Biochemist: How does a nanobody grip a surface that mixes acidic side chains, greasy helical patches and exposed strand backbone? That is the problem posed by our target, a HicB-like antitoxin domain-containing protein from Exiguobacterium.

Target: MQKFKYYAVITPDLEDGGFLVRFPDLENVYTEGETLLESVKHAEEVLESMLEVMIDYNDEFSPPSPVSEITIAEGESLVAVEVNVTPKGTTGDFRR

Starting nanobody: EVQLVESGGGLVQAGGSLRLSCVASGITISTNFLAWYRQPPGNERDWVATIYYRATMYADSVKGRFTVSRDNAKNTLYLQMNSLEPEDTATYYCWDRRNRIWGQGTLVTVSS

Predicted complex (target, then binder):
Amino acid sequence: MQKFKYYAVITPDLEDGGFLVRFPDLENVYTEGETLLESVKHAEEVLESMLEVMIDYNDEFSPPSPVSEITIAEGESLVAVEVNVTPKGTTGDFRR
Amino acid sequence: EVQLVESGGGLVQAGGSLRLSCVASGITISTNFLAWYRQPPGNERDWVATIYYRATMYADSVKGRFTVSRDNAKNTLYLQMNSLEPEDTATYYCWDRRNRIWGQGTLVTVSS
């Protein structure tokens, strides 16, 4: 089990409603939610899930930036997201 | 019972296209982290693409050629494969992270 902490930026989706979630340090990891609280929950799930995939397949990914290096626009929220990853379970036991 | 069933595989010439389907039962795919993996003959299983809500993510080897999507009304995950190459020959599997389950796979053979 390994602990990871990344900042997520949550933006109101003015066109479709709800909220969009992005990770400044992980450009290919994002999600959405209907409410701000749901968006935080989805951010935790997608971060844990995608880190698990990347670690199991030895993909490289950026380390987290300090909060001082992250710029957000008016109306956006910045959330610290902490997850625990246990890499051995992502792909299942298909090779056996 | 939770099941994933892939279909749409077959023989296709290089440069061609196929769309794979993964029909889910016992779960609602709209809220799950879902993925496509593939296993080339004689090789290990490789990650291909994932979808979670509107987020889609792709392995570098397929980026720009493959598109993952889903139809929530049909509870079905899709993989649109364009510009197929012989190296894409593999058995393709869908995977649901929440339940840690795999489909039985569908074979794609790309001839040169």

Structural biologist: Every structure and binding outcome here is computed, not measured. Numbering is sequential along each chain, with no antibody scheme.

Biochemist: In the binder's CDR1, Phe33 rests against target Ser49, Met50 and Val53. With Phe33Thr, would the complex be more or less stable?

Structural biologist: Far more stable, as predicted, so this becomes the working design. The binder shifts, and Thr33 hydrogen-bonds to target Glu45 and Ser49. A small hydroxyl-bearing residue probably suits this polar stretch of helix better than a ring.

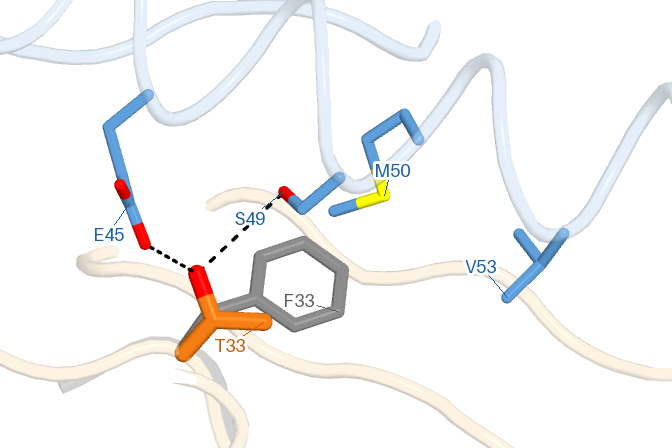
Phe33Thr beside target Glu45, Ser49 and Met50, with the old side chain gray, the new orange and target residues blue. Throughout, dashed lines are the polar contacts of just the one model drawn; the discussion ignores those that don't recur across predictions.

Biochemist: In CDR2, Ala55 touches target Tyr30. Does Ala55Ser enhance affinity?

Structural biologist: No, predicted affinity is greatly diminished. Ser55 hydrogen-bonds to the backbone of target Asn28 and Tyr30, but binder Thr33 and Arg97 lose their links to target Glu45, which may outweigh that gain.

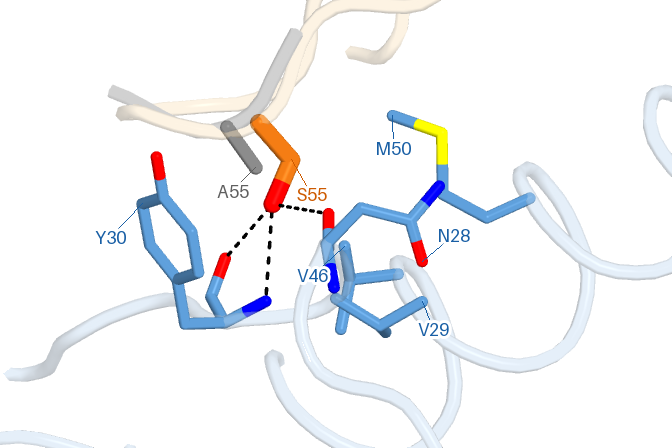
Ala55Ser near target Asn28 and Tyr30.

Biochemist: Binder Tyr52 meets target Thr31, His42, Glu45 and Val46, while Tyr53 meets Glu32 and His42. Would Tyr52Phe + Tyr53His + Ala55Ser be an upgrade?

Structural biologist: No, a large predicted downgrade. Phe52 keeps most contacts, His53 hydrogen-bonds to target Thr31, and Ser55 to the target's Asn28 backbone. These contacts don't explain the loss.

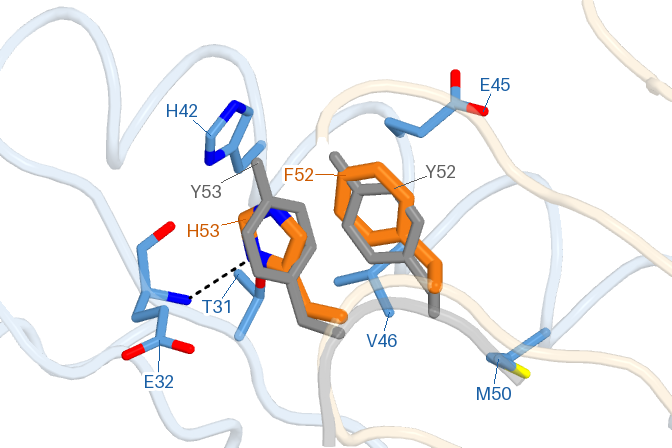
Tyr52Phe and Tyr53His near target Thr31, Glu32 and His42.

Biochemist: Binder Thr50 and Met57 touch target Met50, and Met57 also reaches target Met54. Does Thr50Asn + Ala55Ser + Met57Gln strengthen, weaken or preserve binding?

Structural biologist: Strengthens, by this estimate, and all three changes carry forward. The pose shifts, with Asn50 and Gln57 against target Met50, and both Ser55 and Thr56 hydrogen-bonded to the target's Tyr30 backbone. Serine hurts on its own, so its effect may depend on its neighbours, but no single change can take the credit.

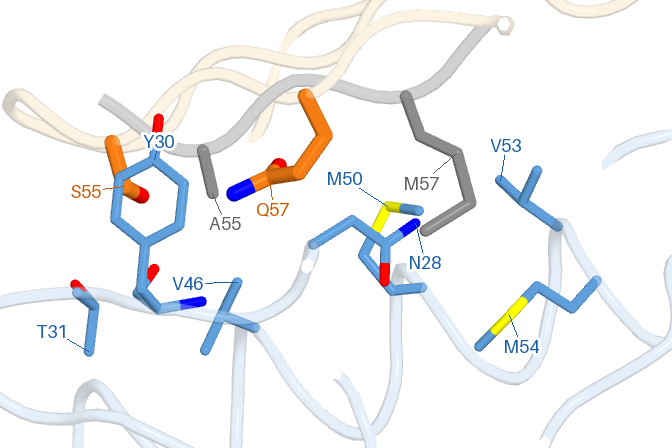
Met57Gln and Ala55Ser near target Asn28, Tyr30 and Met50.

Biochemist: Binder Tyr52 now lies against target His42 and Glu45, and Arg54 against target Glu32. Would Tyr52Phe + Arg54Lys make the complex more or less stable?

Structural biologist: More stable in the model, so both join the working design. Phe52 keeps those contacts, suggesting the hydroxyl is dispensable, and Lys54 adds a backbone hydrogen bond to target Glu32. Either change could be responsible.

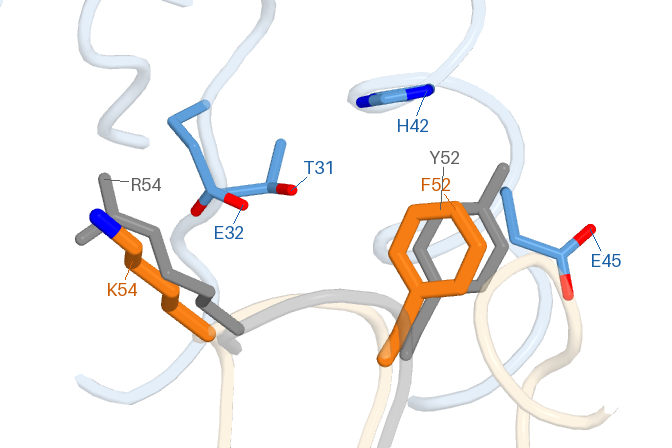
Tyr52Phe and Arg54Lys near target Glu32, His42 and Glu45.

Biochemist: Binder Thr31 has no steady partner, Thr33 bonds to target Glu45, and Tyr53 touches target His42. Does Thr31Asp + Thr33Leu + Tyr53Arg enhance affinity?

Structural biologist: No, expected affinity falls sharply, and no reliable pose emerges. Losing the Thr33 hydroxyl may contribute.

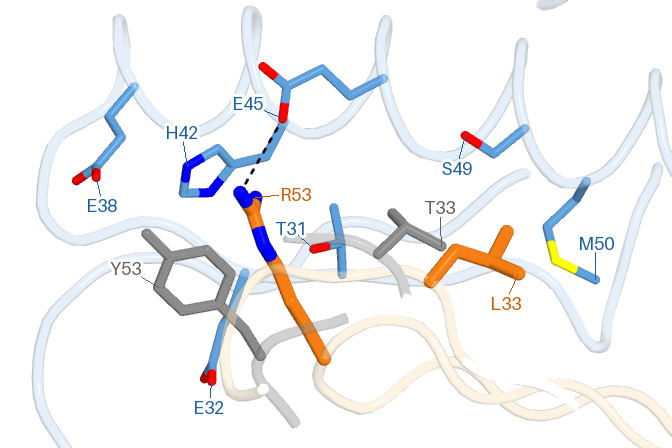
Tyr53Arg and Thr33Leu near target His42, Glu45 and Ser49.

Biochemist: Binder Lys54 contacts target Glu32, while Arg100 in CDR3 pairs with target Glu52 and the Gly89 backbone. Is Lys54Arg + Arg100His an upgrade?

Structural biologist: No, more of a wash by prediction, so the working design stands. Arg54 keeps the backbone bond, while His100 has no lasting contact. The Arg100 salt bridge therefore seems dispensable.

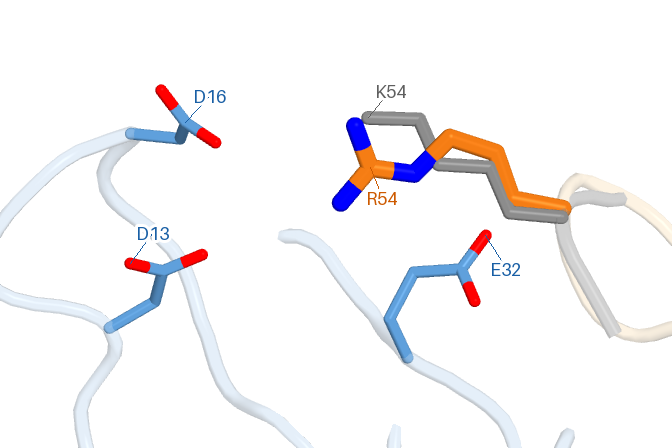
Lys54Arg near target Asp13, Asp16 and Glu32.

Biochemist: What is your estimate for Thr33Phe + Lys54Arg, replacing the partners of target Glu45 and Glu32?

Structural biologist: Binding weakens greatly, by this estimate. Phe33 touches target Ser49 but loses the Glu45 bond, while Arg54 gains a salt bridge to target Glu32. Phenylalanine is the likely cause, given the earlier single change at 33.

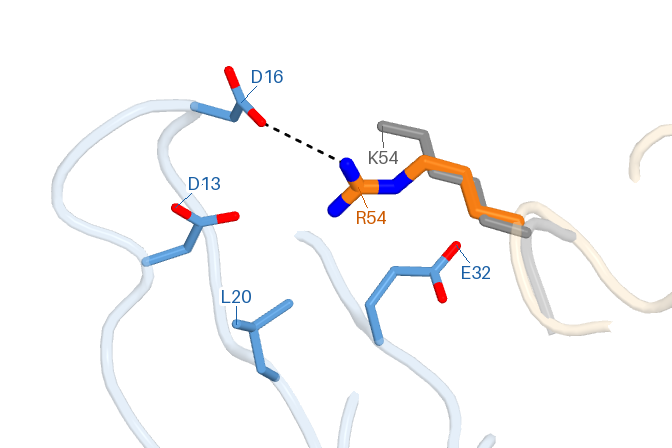
Lys54Arg near target Asp13, Asp16, Leu20 and Glu32.

Biochemist: Binder Asn50 touches target Met50, and Phe52 and Tyr53 both lean on target His42. With Asn50Tyr + Phe52Val + Tyr53Phe, is the complex more or less stable?

Structural biologist: Much less stable, as computed, with no trustworthy placement. Crowding at 50 or losing the ring at 52 could be responsible.

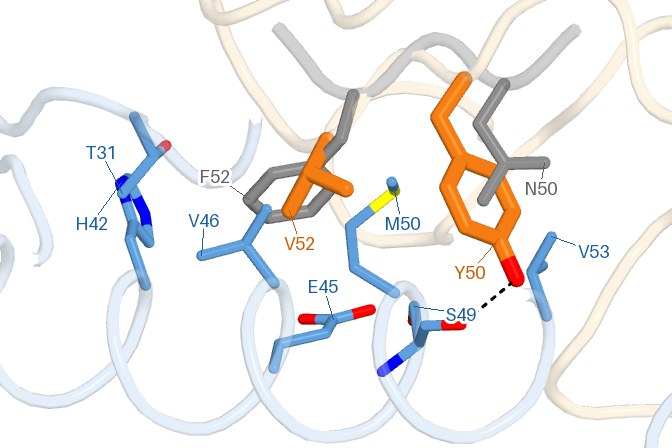
Phe52Val and Asn50Tyr near target His42, Glu45 and Met50.

Biochemist: Binder Arg97 forms salt bridges with target Glu45, Glu48 and Glu52, and binder Thr33 and Phe52 also contact Glu45. Does Thr33His + Phe52Ile + Arg97Pro enhance affinity?

Structural biologist: No, predicted affinity is much diminished, and the pose is uncertain. Replacing three partners of one glutamate plausibly undoes the hold on this helix.

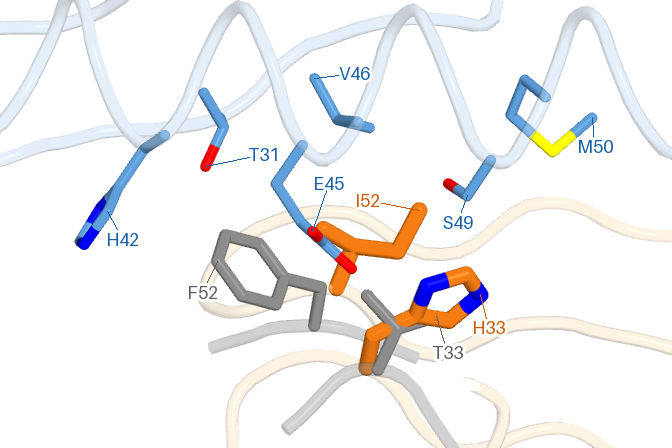
Phe52Ile and Thr33His, laid onto the earlier pose, near target His42, Glu45 and Ser49.

Biochemist: Suppose someone swaps in Tyr53Lys + Ser55Arg + Arg97Ser, where the old residues meet the target's His42, Tyr30 and helical glutamates, respectively. An upgrade?

Structural biologist: No, a steep downgrade in the model. The mutant sits differently, with Lys53 pairing with target Asp13 and Glu32, Arg55 touching target Tyr30, and Ser97 making a backbone bond to target Ser49. The new salt bridges apparently cannot make up for what is lost.

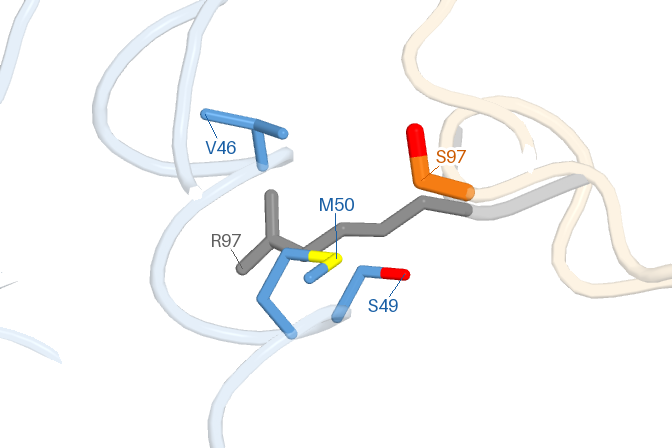
Arg97Ser near target Val46, Ser49 and Met50, with the old binder laid onto the new pose.

Biochemist: Binder Ser55 nestles against target Tyr30 and Thr31, bonding to the Tyr30 backbone. Does Ser55Lys alone strengthen, weaken or preserve binding?

Structural biologist: Weakens it greatly, by this estimate, leaving no dependable pose. Lysine is probably too long to fit beside the strand.

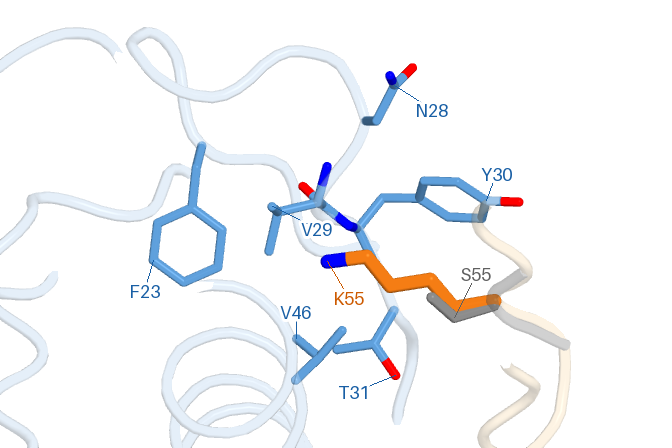
Ser55Lys, laid onto the earlier pose, near target Tyr30 and Thr31.

Biochemist: Binder Thr56 also hydrogen-bonds to target Tyr30. Would Ser55Tyr + Thr56Trp make the complex more or less stable?

Structural biologist: Far less stable, the prediction says, and its geometry is unresolved. Two large rings might hold the backbones apart.

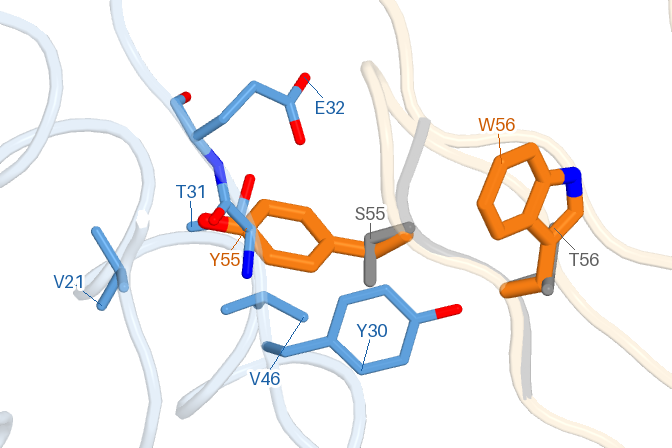
Ser55Tyr and Thr56Trp, laid onto the earlier pose, near target Tyr30, Thr31 and Glu32.

Biochemist: Binder Gln57 bonds to the target's Asn28 backbone and touches its Met50. Does Gln57Phe enhance affinity?

Structural biologist: No, predicted affinity is comparable, and glutamine stays. The ring spreads over target Asn28, Val29, Tyr30, Val46 and Met50, but hydrogen bonds from binder positions 56 and 57 disappear. Gains and losses may cancel.

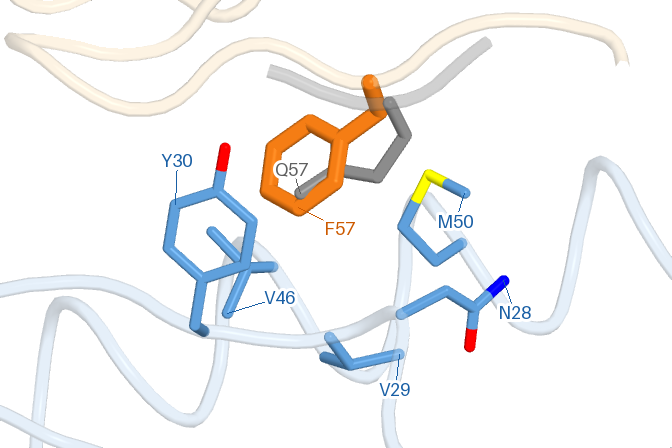
Gln57Phe near target Asn28, Tyr30 and Met50.

Biochemist: Binder Trp95 touches target Thr90, Phe52 the target's helix, and Ser55 its strand. Would Phe52Pro + Ser55Ile + Trp95Asn be an upgrade?

Structural biologist: No, a major computed downgrade, without a credible pose. Both the lost rings and the branching at 55 are suspects.

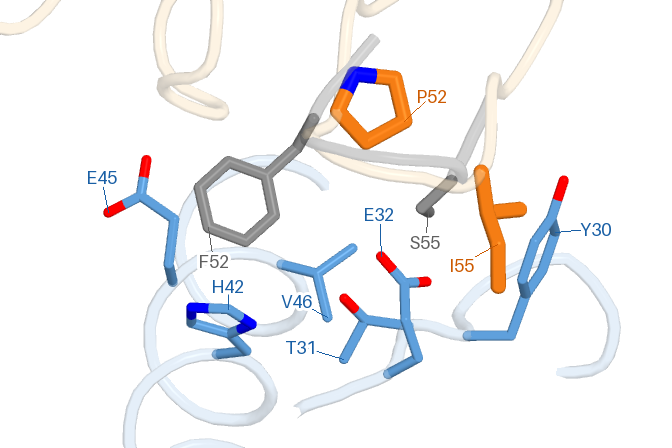
Ser55Ile and Phe52Pro, laid onto the earlier pose, near target Tyr30, His42 and Glu45.

Biochemist: What is your estimate for Ser55Phe, at that same contact with target Tyr30?

Structural biologist: Predicted binding weakens severely, and the mutant cannot be placed reliably. The ring probably lacks room.

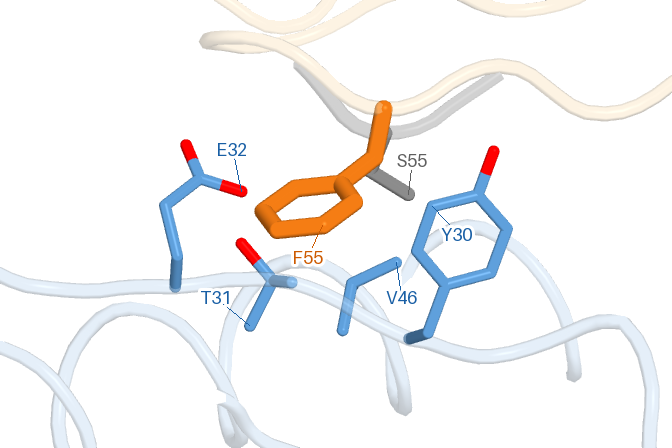
Ser55Phe, laid onto the earlier pose, near target Tyr30, Thr31 and Val46.

Biochemist: And with Ser55Leu, where serine meets target Tyr30 and Thr31, is the complex more or less stable?

Structural biologist: Far less stable, as modelled, again with no settled pose. Charged, aromatic and aliphatic replacements all fare poorly, which points to size.

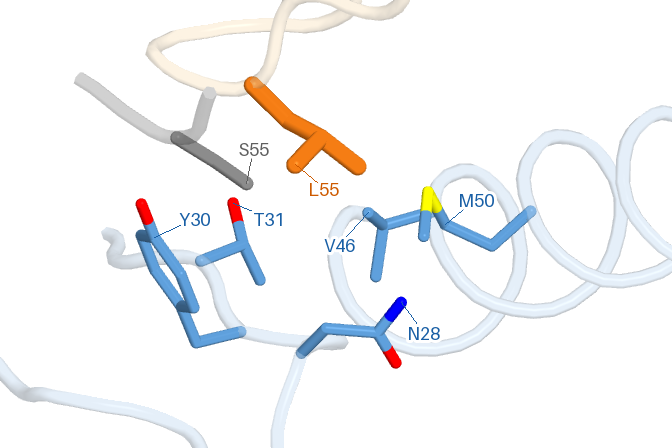
Ser55Leu near target Tyr30, Thr31 and Val46.

Biochemist: Which design comes out best overall?

Structural biologist: The one carrying Phe33Thr + Thr50Asn + Tyr52Phe + Arg54Lys + Ala55Ser + Met57Gln. It is predicted to bind far better than the start, with a confidently modelled interface.

Its sequence: EVQLVESGGGLVQAGGSLRLSCVASGITISTNTLAWYRQPPGNERDWVANIFYKSTQYADSVKGRFTVSRDNAKNTLYLQMNSLEPEDTATYYCWDRRNRIWGQGTLVTVSS

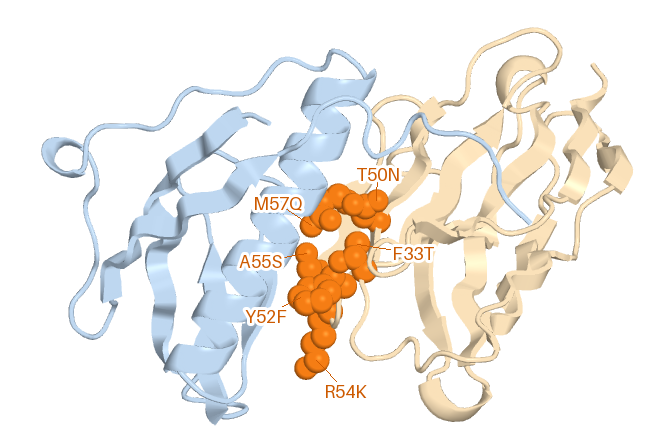
The final complex, with the target pale blue, the binder pale orange and changed side chains as orange spheres.

Biochemist: So what does this target want from a binder?

Structural biologist: Along the acidic helix, the predictions favor a small hydrogen-bonding threonine at binder position 33. They also appear to favor arginine at 97 among the glutamates, and rings at 52 and 53 against target His42, though those positions change only in combinations. Along the strand, they favor a close backbone approach by binder residues 54 to 56, with a small side chain at 55, where serine suits only some surroundings.

Binder position 57 accepts glutamine or phenylalanine, 54 seems to accept lysine or arginine, and arginine at 100 looks optional. The framework adds hydrophobic contacts that no mutant tests, with Trp47 on target Met50, Val53 and Tyr57, and Tyr93 and Trp102 on target Phe94. Above all, the predictions favor avoiding bulk at binder positions 33 and 55.